# Reading an antibody interface through its substitutions

The surface this antibody covered was a patchwork: a short helix bearing glutamines and a phenylalanine, the loops beside it, and a few side chains from nearby strands. It belonged to a 4-fold beta flower domain-containing protein from Gammaproteobacteria.

The target sequence: MSLNFYDRAGAPIAYTDDGEHIFTISGRPVAYLYDGSVYSYQGHHLGLMADGVIRDNSGHVAFFTDGARLGVTRPMLRLMPLKGLKQLKPLKQLRQLRPLKSLNRSTWSQLSGQQFFFF

The starting antibody Fv: VH: EVQLVQSGAEVKKPGASVKVSCKASGYTFTSSIMHWVRQAPGQGLEWIGGILPGSRYTFYRRKFQGRVTMTADTSTSTVYMELSSLRSEDTAVYYCARNTGDDGFYYDYWGQGTLVTVSS VL: DVQVTQSPSSLSASVGDRVTITCRSSQFLSFDDFWDGLSWYLHKPGKAPQLLIYEASKRESGVPDRFSGSGSGTDFTLTISSLQPEDFATYYCQQSLSMPGTFGQGTKVEIK

Structure prediction before any mutation:
């Protein structure tokens, strides 16, 4: 399953080609999807993915995919640049226990796209 | 002008807890992540964790997970860091620091520091 | 964890000297083609740390232009072009690409 992830400005930030591993546009592996959750390779729970939207742990929209239904104003999508070569993925460390799900919010996350993947 | 003013020095016994406050002024409190960094005597700087005060989203270094709690009070523009089960190696100066950049974690304004001493 | 290692751990220098401190990361710190998650701080005893350089090469507001940062990827340098009396301090690099936001061990710059 191939998806591109766009931020609040409509800028492409990251993508997945296999529906599991998430890379930056430049090819750096930053996260993976597991059972509807987004995890860093260090095992930290970054957020949730549902209905084509990634939300942070407070329920705010961090990223959307093309065709997702948003509860926020949809920005105009910016042109996808040429993707860089994928770097080698790290080994997955032990996952954090999934936190209690926050309510879905109709607002954008205050975390930037880069900040979201910091954890 | 941005200011971060921390609570005063603390002396604690092993096994106790400490709660350090950091009162922010001069900017929109809920718009920036607040981080905590410490320096033990003779050691370098060590990041502990941070909080986004508006949503109360917290993130902690794994080393401190389970012993640290960060909270925020938007009515007083104050963040708190509580560290429990104190050990002698937790003796350090603790700083709050405001996140500056949109795309990273860089600390442009720091509190004056709070010395926490853990001794029997 | 991403490790960052500074070199040297200490140095002695005179006012007016050019000082160079290096920071090496265990992992590539580039998020994209124009952003590196590395910063430099100055720290004096009894004072709060002070941000000097962010995103590897961008000088923070109010920082004198004698301070410059360079490098990309895994190798980064802080340069002080003409050391001033107020510059004797400990300098830290910090990676901010991923948790835990690791600091280097510090470089103490001493007079002499």
């Amino acid at each position: 399953m191939s998806l591109n992830f766009y931020d609040r400005a409509g800028a492409p930030i990251a993508y997945t080609d296999d529906g599991e591993h998430i890379f930056t546009i430049s090819g750096r592996p930053v996260a993976y999807l597991y059972d509807g959750s987004v995890y860093s390779y260090q095992g930290h729970h970054l957020g949730l993915m549902a209905d084509g939207v990634i939300r942070d742990n407070s329920g705010h929209v961090a990223f959307f995919t093309d065709g997702a239904r948003l509860g926020v104003t949809r920005p105009m999508l910016r042109l996808m640049p040429l993707k860089g070569l994928k770097q080698l993925k790290p080994l997955k460390q032990l996952r954090q226990l999934r936190p209690l799900k926050s309510l879905n919010r109709s607002t954008w996350s205050q975390l930037s796209g880069q900040q979201f993947f910091f954890f | 002008e941005v200011q971060l003013v921390q609570s005063g020095a603390e002396v604690k016994k092993p096994g106790a807890s400490v709660k350090v406050s950091c009162k922010a002024s001069g900017y929109t409190f809920t718009s920036s992540i607040m981080h905590w960094v410490r320096q033990a005597p003779g050691q370098g700087l060590e990041w502990i964790g941070g909080i986004l005060p508006g949503s109360r989203y917290t993130f902690y270094r794994r080393k401190f997970q389970g012993r640290v709690t960060m909270t925020a009070d938007t009515s007083t523009s104050t963040v708190y860091m509580e560290l429990s089960s104190l050990r002698s190696e937790d003796t350090a100066v603790y700083y709050c620091a405001r996140n500056t950049g949109d795309d990273g974690f860089y600390y442009d304004y720091w509190g004056q520091g709070t010395l926490v001493t853990v001794s029997s | 964890d991403v490790q960052v290692t500074q070199s040297p751990s200490s140095l002695s220098a005179s006012v007016g000297d050019r000082v160079t401190i290096t920071c090496r990361s265990s992992q590539f710190l580039s998020f994209d083609d124009f952003w590196d998650g590395l910063s430099w701080y100055l720290h004096k005893p009894g004072k709060a740390p002070q941000l000097l350089i962010y995103e590897a090469s961008k000088r923070e507001s109010g920082v004198p232009d004698r301070f410059s940062g360079s490098g990309s990827g895994t190798d980064f340098t802080l340069t002080i072009s003409s050391l001033q009396p107020e510059d004797f301090a400990t300098y830290y690099c910090q990676q901010s690409l991923s948790m835990p936001g690791t600091f280097g061990q510090g470089t103490k710059v001493e007079i002499k």

All the structures and binding effects here were predicted by computer, and none was measured. Numbering runs sequentially along each chain. Antibody residues are labelled heavy or light, and the rest belong to the target.

At the start, heavy Phe105 lay against Gln115, Phe118 and Phe119, while CDR-H2 reached Asn57, Gln110, Leu111 and Phe119. Light Phe31 spanned Ile13, Thr24, Arg28 and Gln114. Each mutant was built on the best design so far, the template, and compared with it.

## Heavy G104T

Heavy Gly104, in CDR-H3, hydrogen-bonded through its backbone to Gln115. With threonine there, the modelled interaction got weaker. The mutant could not be placed reliably on the target, so the reason was uncertain, but a branched side chain may not have suited the space or backbone shape that glycine allowed.

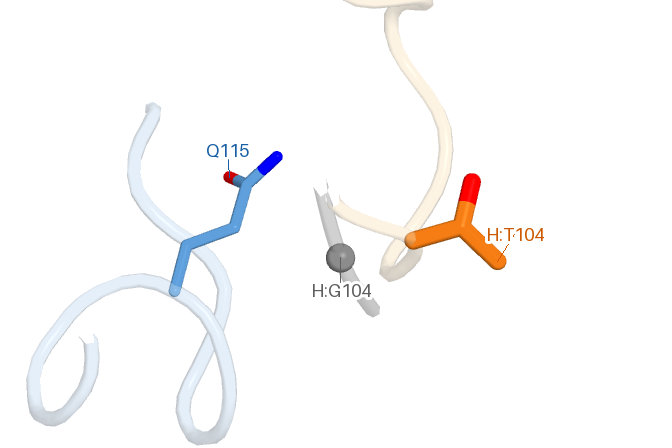
Heavy G104T beside Gln115, with the old side chain in gray, the new one in orange and the target in blue. Throughout, dashed lines are the polar contacts of just the one model drawn; the text counts only contacts that most of the models share.

## Heavy G101R

In the same loop, heavy Gly101 had no consistent partner on the target. The arginine mutant scored about level with the template and was set aside. The new side chain only grazed Gln115, and light Phe31 lost its packing on Arg28. This position apparently had room to spare but little to grip.

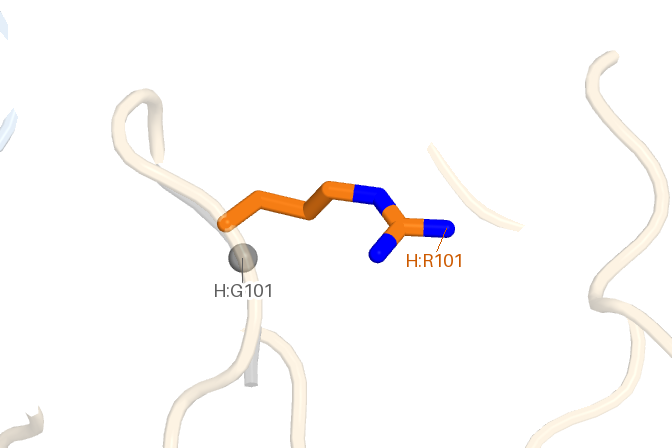
Heavy G101R, with no target residue near enough to draw.

## Heavy S55A

Heavy Ser55, in CDR-H2, brushed Ser58 and His60, and alanine took away its hydroxyl. This mutant scored below the template. Its binding geometry was too uncertain to interpret, and such faint original contacts did not explain the loss.

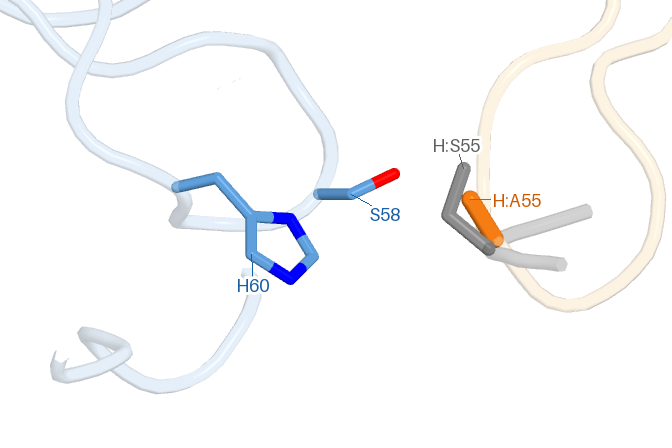
Heavy S55A, overlaid on the template's pose, near Ser58 and His60.

## Light M99I

Light Met99, in CDR-L3, rested on His44, Phe118 and Phe119, and its backbone hydrogen-bonded to Gln42 and to the backbone of Phe118. Isoleucine made the modelled interaction far stronger, and this mutant became the template.

Light Ile99 kept the bond to Phe118 and the packing on Phe119 but let go of Gln42 and His44. Light Ser98 now met Phe118, and the light Phe28 backbone bonded to Arg28. Contacts lapsed between heavy Tyr57 and Leu111, heavy Arg62 and Gln42, and light Phe31 and Arg28. A shorter, stiffer hydrophobic side chain plausibly seated the loop better against the target's phenylalanines.

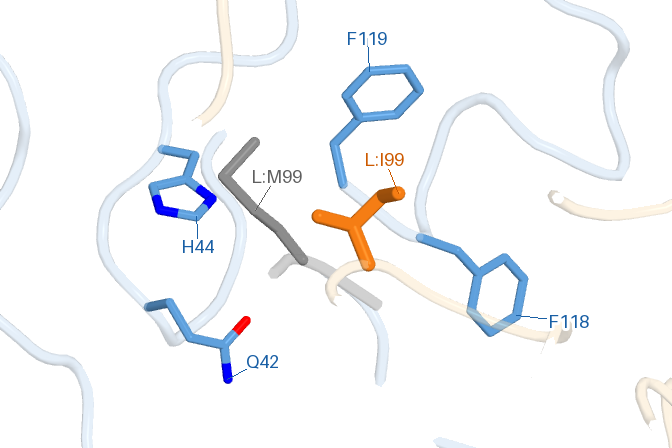
Light M99I with Gln42, His44, Phe118 and Phe119.

## Heavy L52N

Back in CDR-H2, heavy Leu52 lay against Gln110 and Leu111. Substituting asparagine, similar in size but polar, weakened the modelled interaction. Only a glancing contact with Leu111 remained, suggesting that this spot depended on leucine's nonpolar surface.

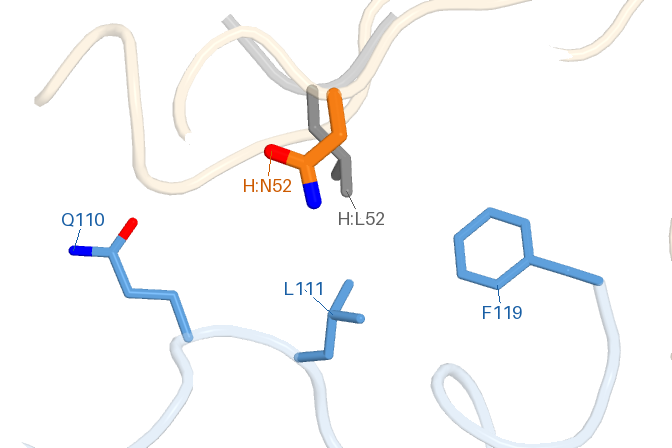
Heavy L52N with Gln110, Leu111 and Phe119.

## Light L97P

Light Leu97, in CDR-L3, leaned on Phe118. The proline mutant scored far below the template. Proline still reached Phe118, but the antibody shifted. Backbone bonds from heavy Thr30 to Gln110 and heavy Gly104 to Gln115 disappeared, as did light Phe31's packing on Gln114. New contacts from heavy Ile33 to Phe119 and light Asp33 to Ser26 did not compensate. Proline's ring may have distorted the loop.

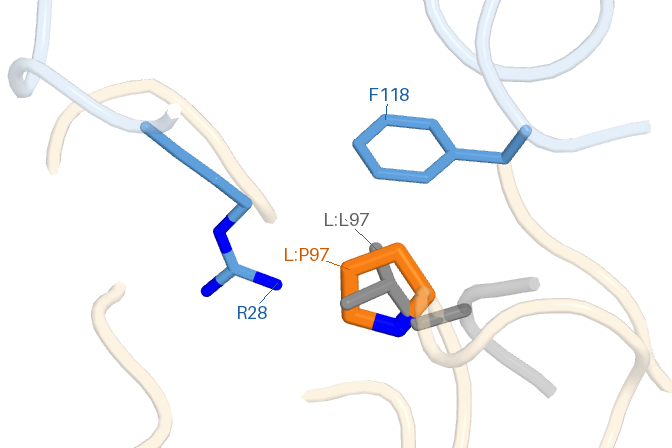
Light L97P with Arg28 and Phe118.

## Light L97H

The same leucine beside Phe118 was next exchanged for histidine. Again the modelled interaction got far weaker, even though histidine kept that packing and added a hydrogen bond to Arg28. The contacts alone did not explain this. Together, the two substitutions suggested that leucine's particular shape and nonpolar character mattered.

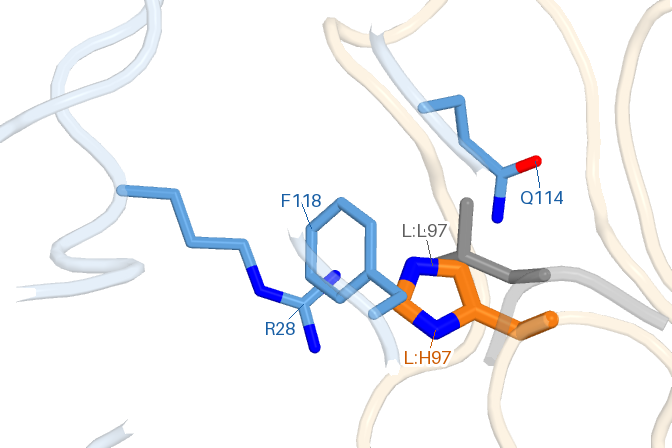
Light L97H with Arg28, Gln114 and Phe118.

## Heavy S31G/light F34D

This mutant put glycine at heavy Ser31, which skimmed Gln110 from CDR-H1, and aspartate at light Phe34, a CDR-L1 residue without a stable target contact. It scored above the template, and both substitutions were carried forward. Neither position changed its contacts, although heavy Asp103 gained packing on Gln114. The benefit may have come through loop shape, and neither substitution could be credited alone.

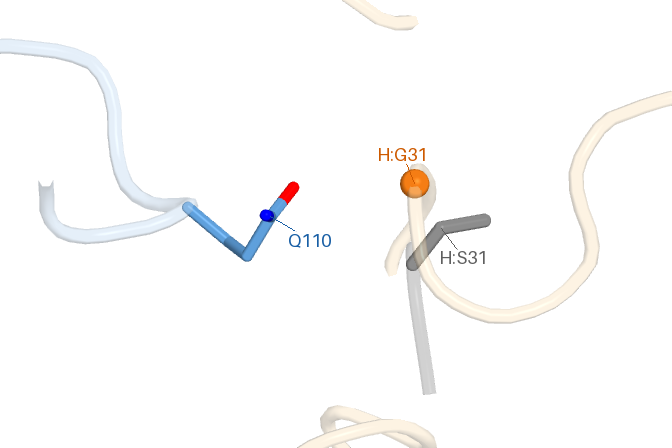
Heavy S31G beside Gln110.

## Heavy T100I

Heavy Thr100, in CDR-H3, made only slight contact with Gln115. Isoleucine left the modelled interaction essentially unchanged and was not kept. It found no lasting partner itself, while light Asp32 took over from light Phe31 at Thr24 and Ser26, perhaps an even trade.

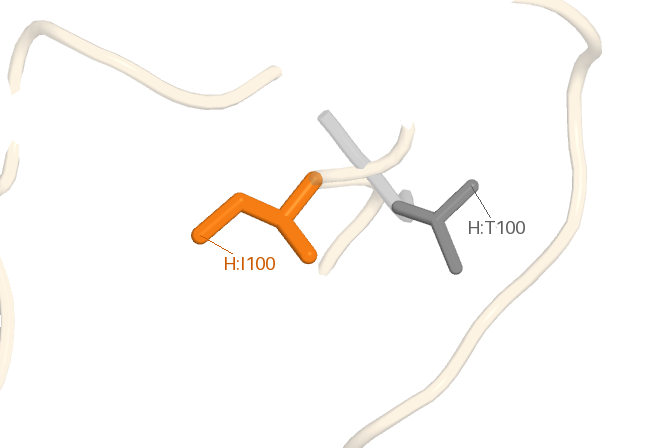
Heavy T100I, with no target residue within drawing distance.

## Heavy D103R/light F31L

Arginine replaced heavy Asp103, which hydrogen-bonded to Ser112 and lay against Gln114. Leucine replaced light Phe31, which covered Thr24, Gln114 and Phe118 and bonded through its backbone to Ser26. The pair scored about the same as the template, which stayed.

Arginine scarcely reached Ser112 and Gln114, while leucine settled against Arg28, Gln114 and Phe118. Light Trp35 lost Gln114, but heavy Ser32 and heavy Leu52 picked up Gln110, so gains may have offset losses.

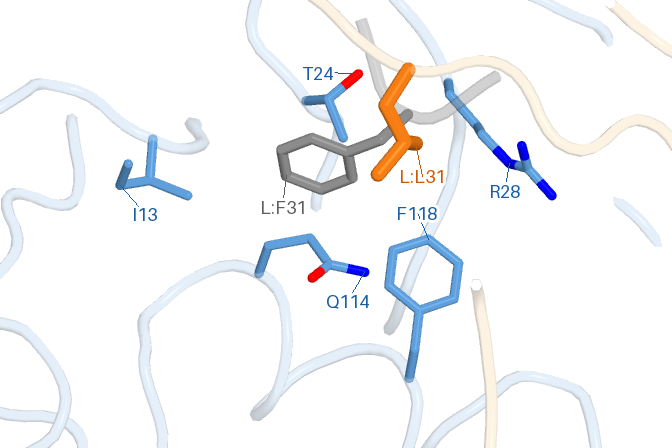
Light F31L with Ile13, Thr24, Arg28, Gln114 and Phe118.

## Heavy D102S/light F31L

The same light substitution was then paired with serine at heavy Asp102, whose backbone bonded to Ser112. The modelled interaction held about steady, and neither change was retained. The serine backbone bonded to Gln115 instead, and leucine touched Arg28 and Phe118. In both pairings, a smaller hydrophobic residue seemed able to cover Phe118.

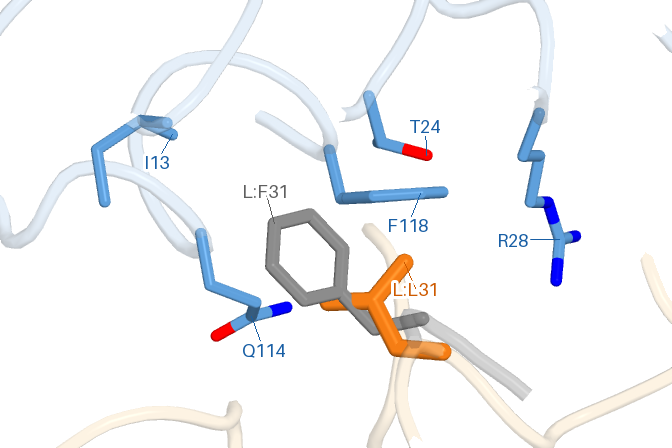
Light F31L, from the pairing with heavy D102S, among Ile13, Thr24, Arg28, Gln114 and Phe118.

## Light F31Y

Tyrosine added a hydroxyl to light Phe31's ring, which sat on Thr24, Gln114 and Phe118. This mutant scored on a par with the template and did not replace it. The ring kept those partners, although backbone bonds from this position to Ser26 and from light Phe28 to Arg28 were lost. The packing probably mattered more than those bonds.

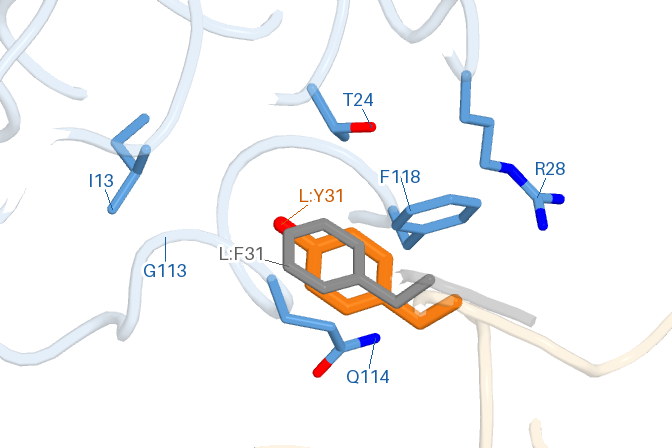
Light F31Y with Ile13, Thr24, Arg28, Gly113, Gln114 and Phe118.

## Heavy P53L

Heavy Pro53, in CDR-H2, had no persistent contact with the target. With leucine in its place, the modelled interaction got stronger, giving a new template. Leucine itself only grazed Gln110, but heavy Leu52 now pressed against that glutamine, and the backbones of heavy Ser32 and heavy Gly54 hydrogen-bonded to it. Removing proline's constraint likely let the loop settle around Gln110.

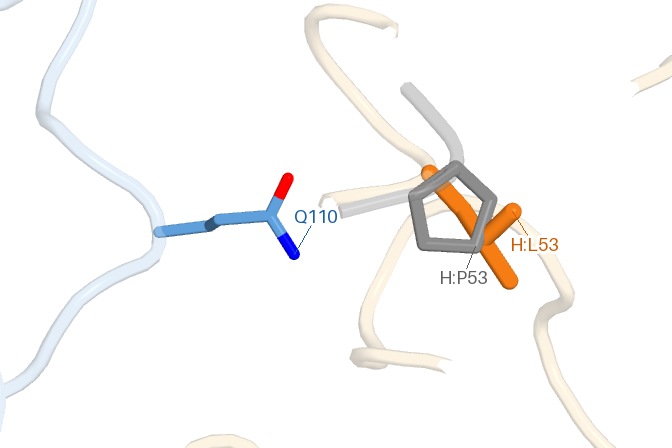
Heavy P53L beside Gln110.

## Heavy D102L

In this template, the backbone of heavy Asp102 bonded to Gln115. A leucine mutant scored roughly level and was left behind. The backbone bond survived, though light Asp32 lost its hydrogen bond to Ser26. As with serine earlier, the side chain's identity appeared to matter little.

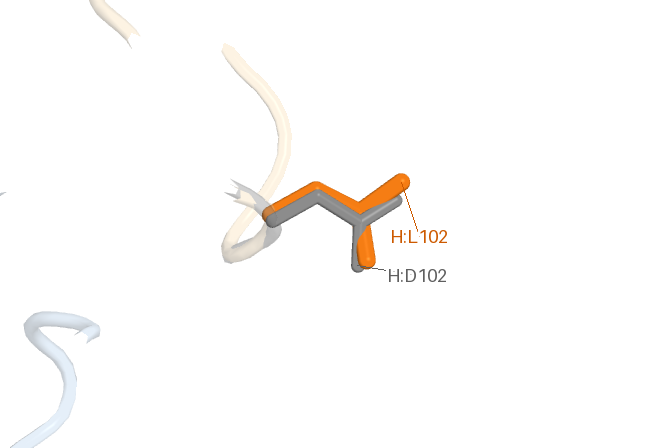
Heavy D102L, with no target residue close enough to show.

## Heavy G54I

Heavy Gly54 held Gln110 through a backbone hydrogen bond. Isoleucine made no appreciable difference to the modelled interaction, so the template stood. It kept the bond and added packing on Gln110, which also gained backbone bonds from heavy Thr30 and heavy Leu53. Light Phe28 lost its bond to Arg28, possibly cancelling those gains.

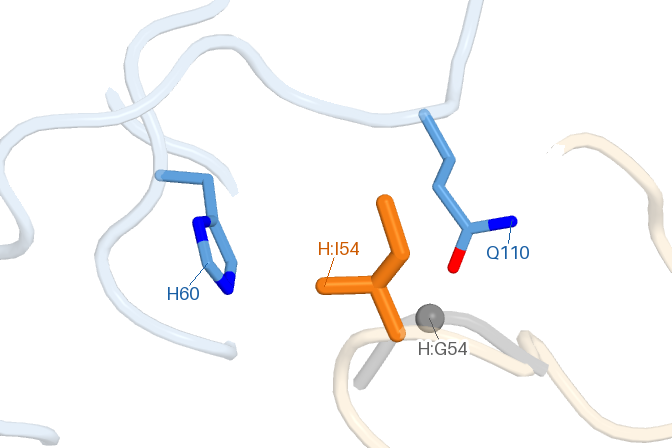
Heavy G54I with His60 and Gln110.

## Heavy S31G/P53L with light F34D/M99I

The best design carried these four substitutions. Its modelled interaction was far stronger than that of the start, and its interface was predicted with confidence.

Its sequence: VH: EVQLVQSGAEVKKPGASVKVSCKASGYTFTGSIMHWVRQAPGQGLEWIGGILLGSRYTFYRRKFQGRVTMTADTSTSTVYMELSSLRSEDTAVYYCARNTGDDGFYYDYWGQGTLVTVSS VL: DVQVTQSPSSLSASVGDRVTITCRSSQFLSFDDDWDGLSWYLHKPGKAPQLLIYEASKRESGVPDRFSGSGSGTDFTLTISSLQPEDFATYYCQQSLSIPGTFGQGTKVEIK

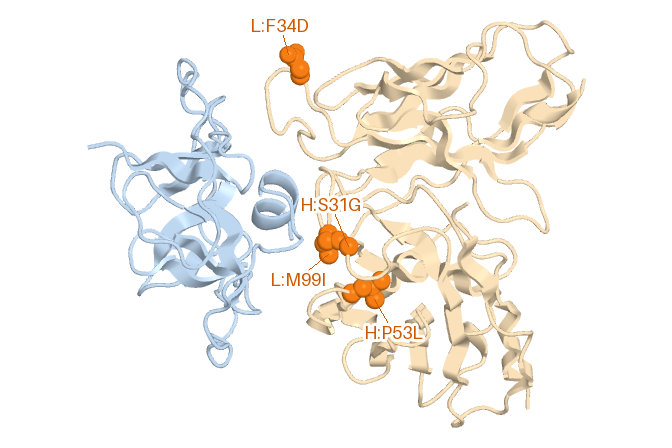
The whole final complex, with the target in pale blue, the antibody in pale orange and the side chains that differ from the start as orange spheres.

So what did this target want from a binder? The predictions favored hydrophobic cover over Phe118 and Phe119, especially leucine at light 97 and isoleucine at light 99, alongside the untested aromatic rings at heavy 57, 59 and 105. They preferred leucine to asparagine at heavy 52, against Gln110 and Leu111. Light 31 accepted phenylalanine, tyrosine or, in paired substitutions, leucine.

Around Gln110, Gln114 and Gln115, the predictions favored loops that offered backbone hydrogen bonds, with glycine at heavy 104 and leucine rather than proline at heavy 53. Heavy Gly31 and light Asp34 were supported only as a pair, and heavy 54 and 100 through 103 tolerated the changes tried without benefit. The substitutions to avoid, by these predictions, were threonine at heavy 104, alanine for serine at heavy 55, asparagine at heavy 52 and, above all, proline or histidine at light 97.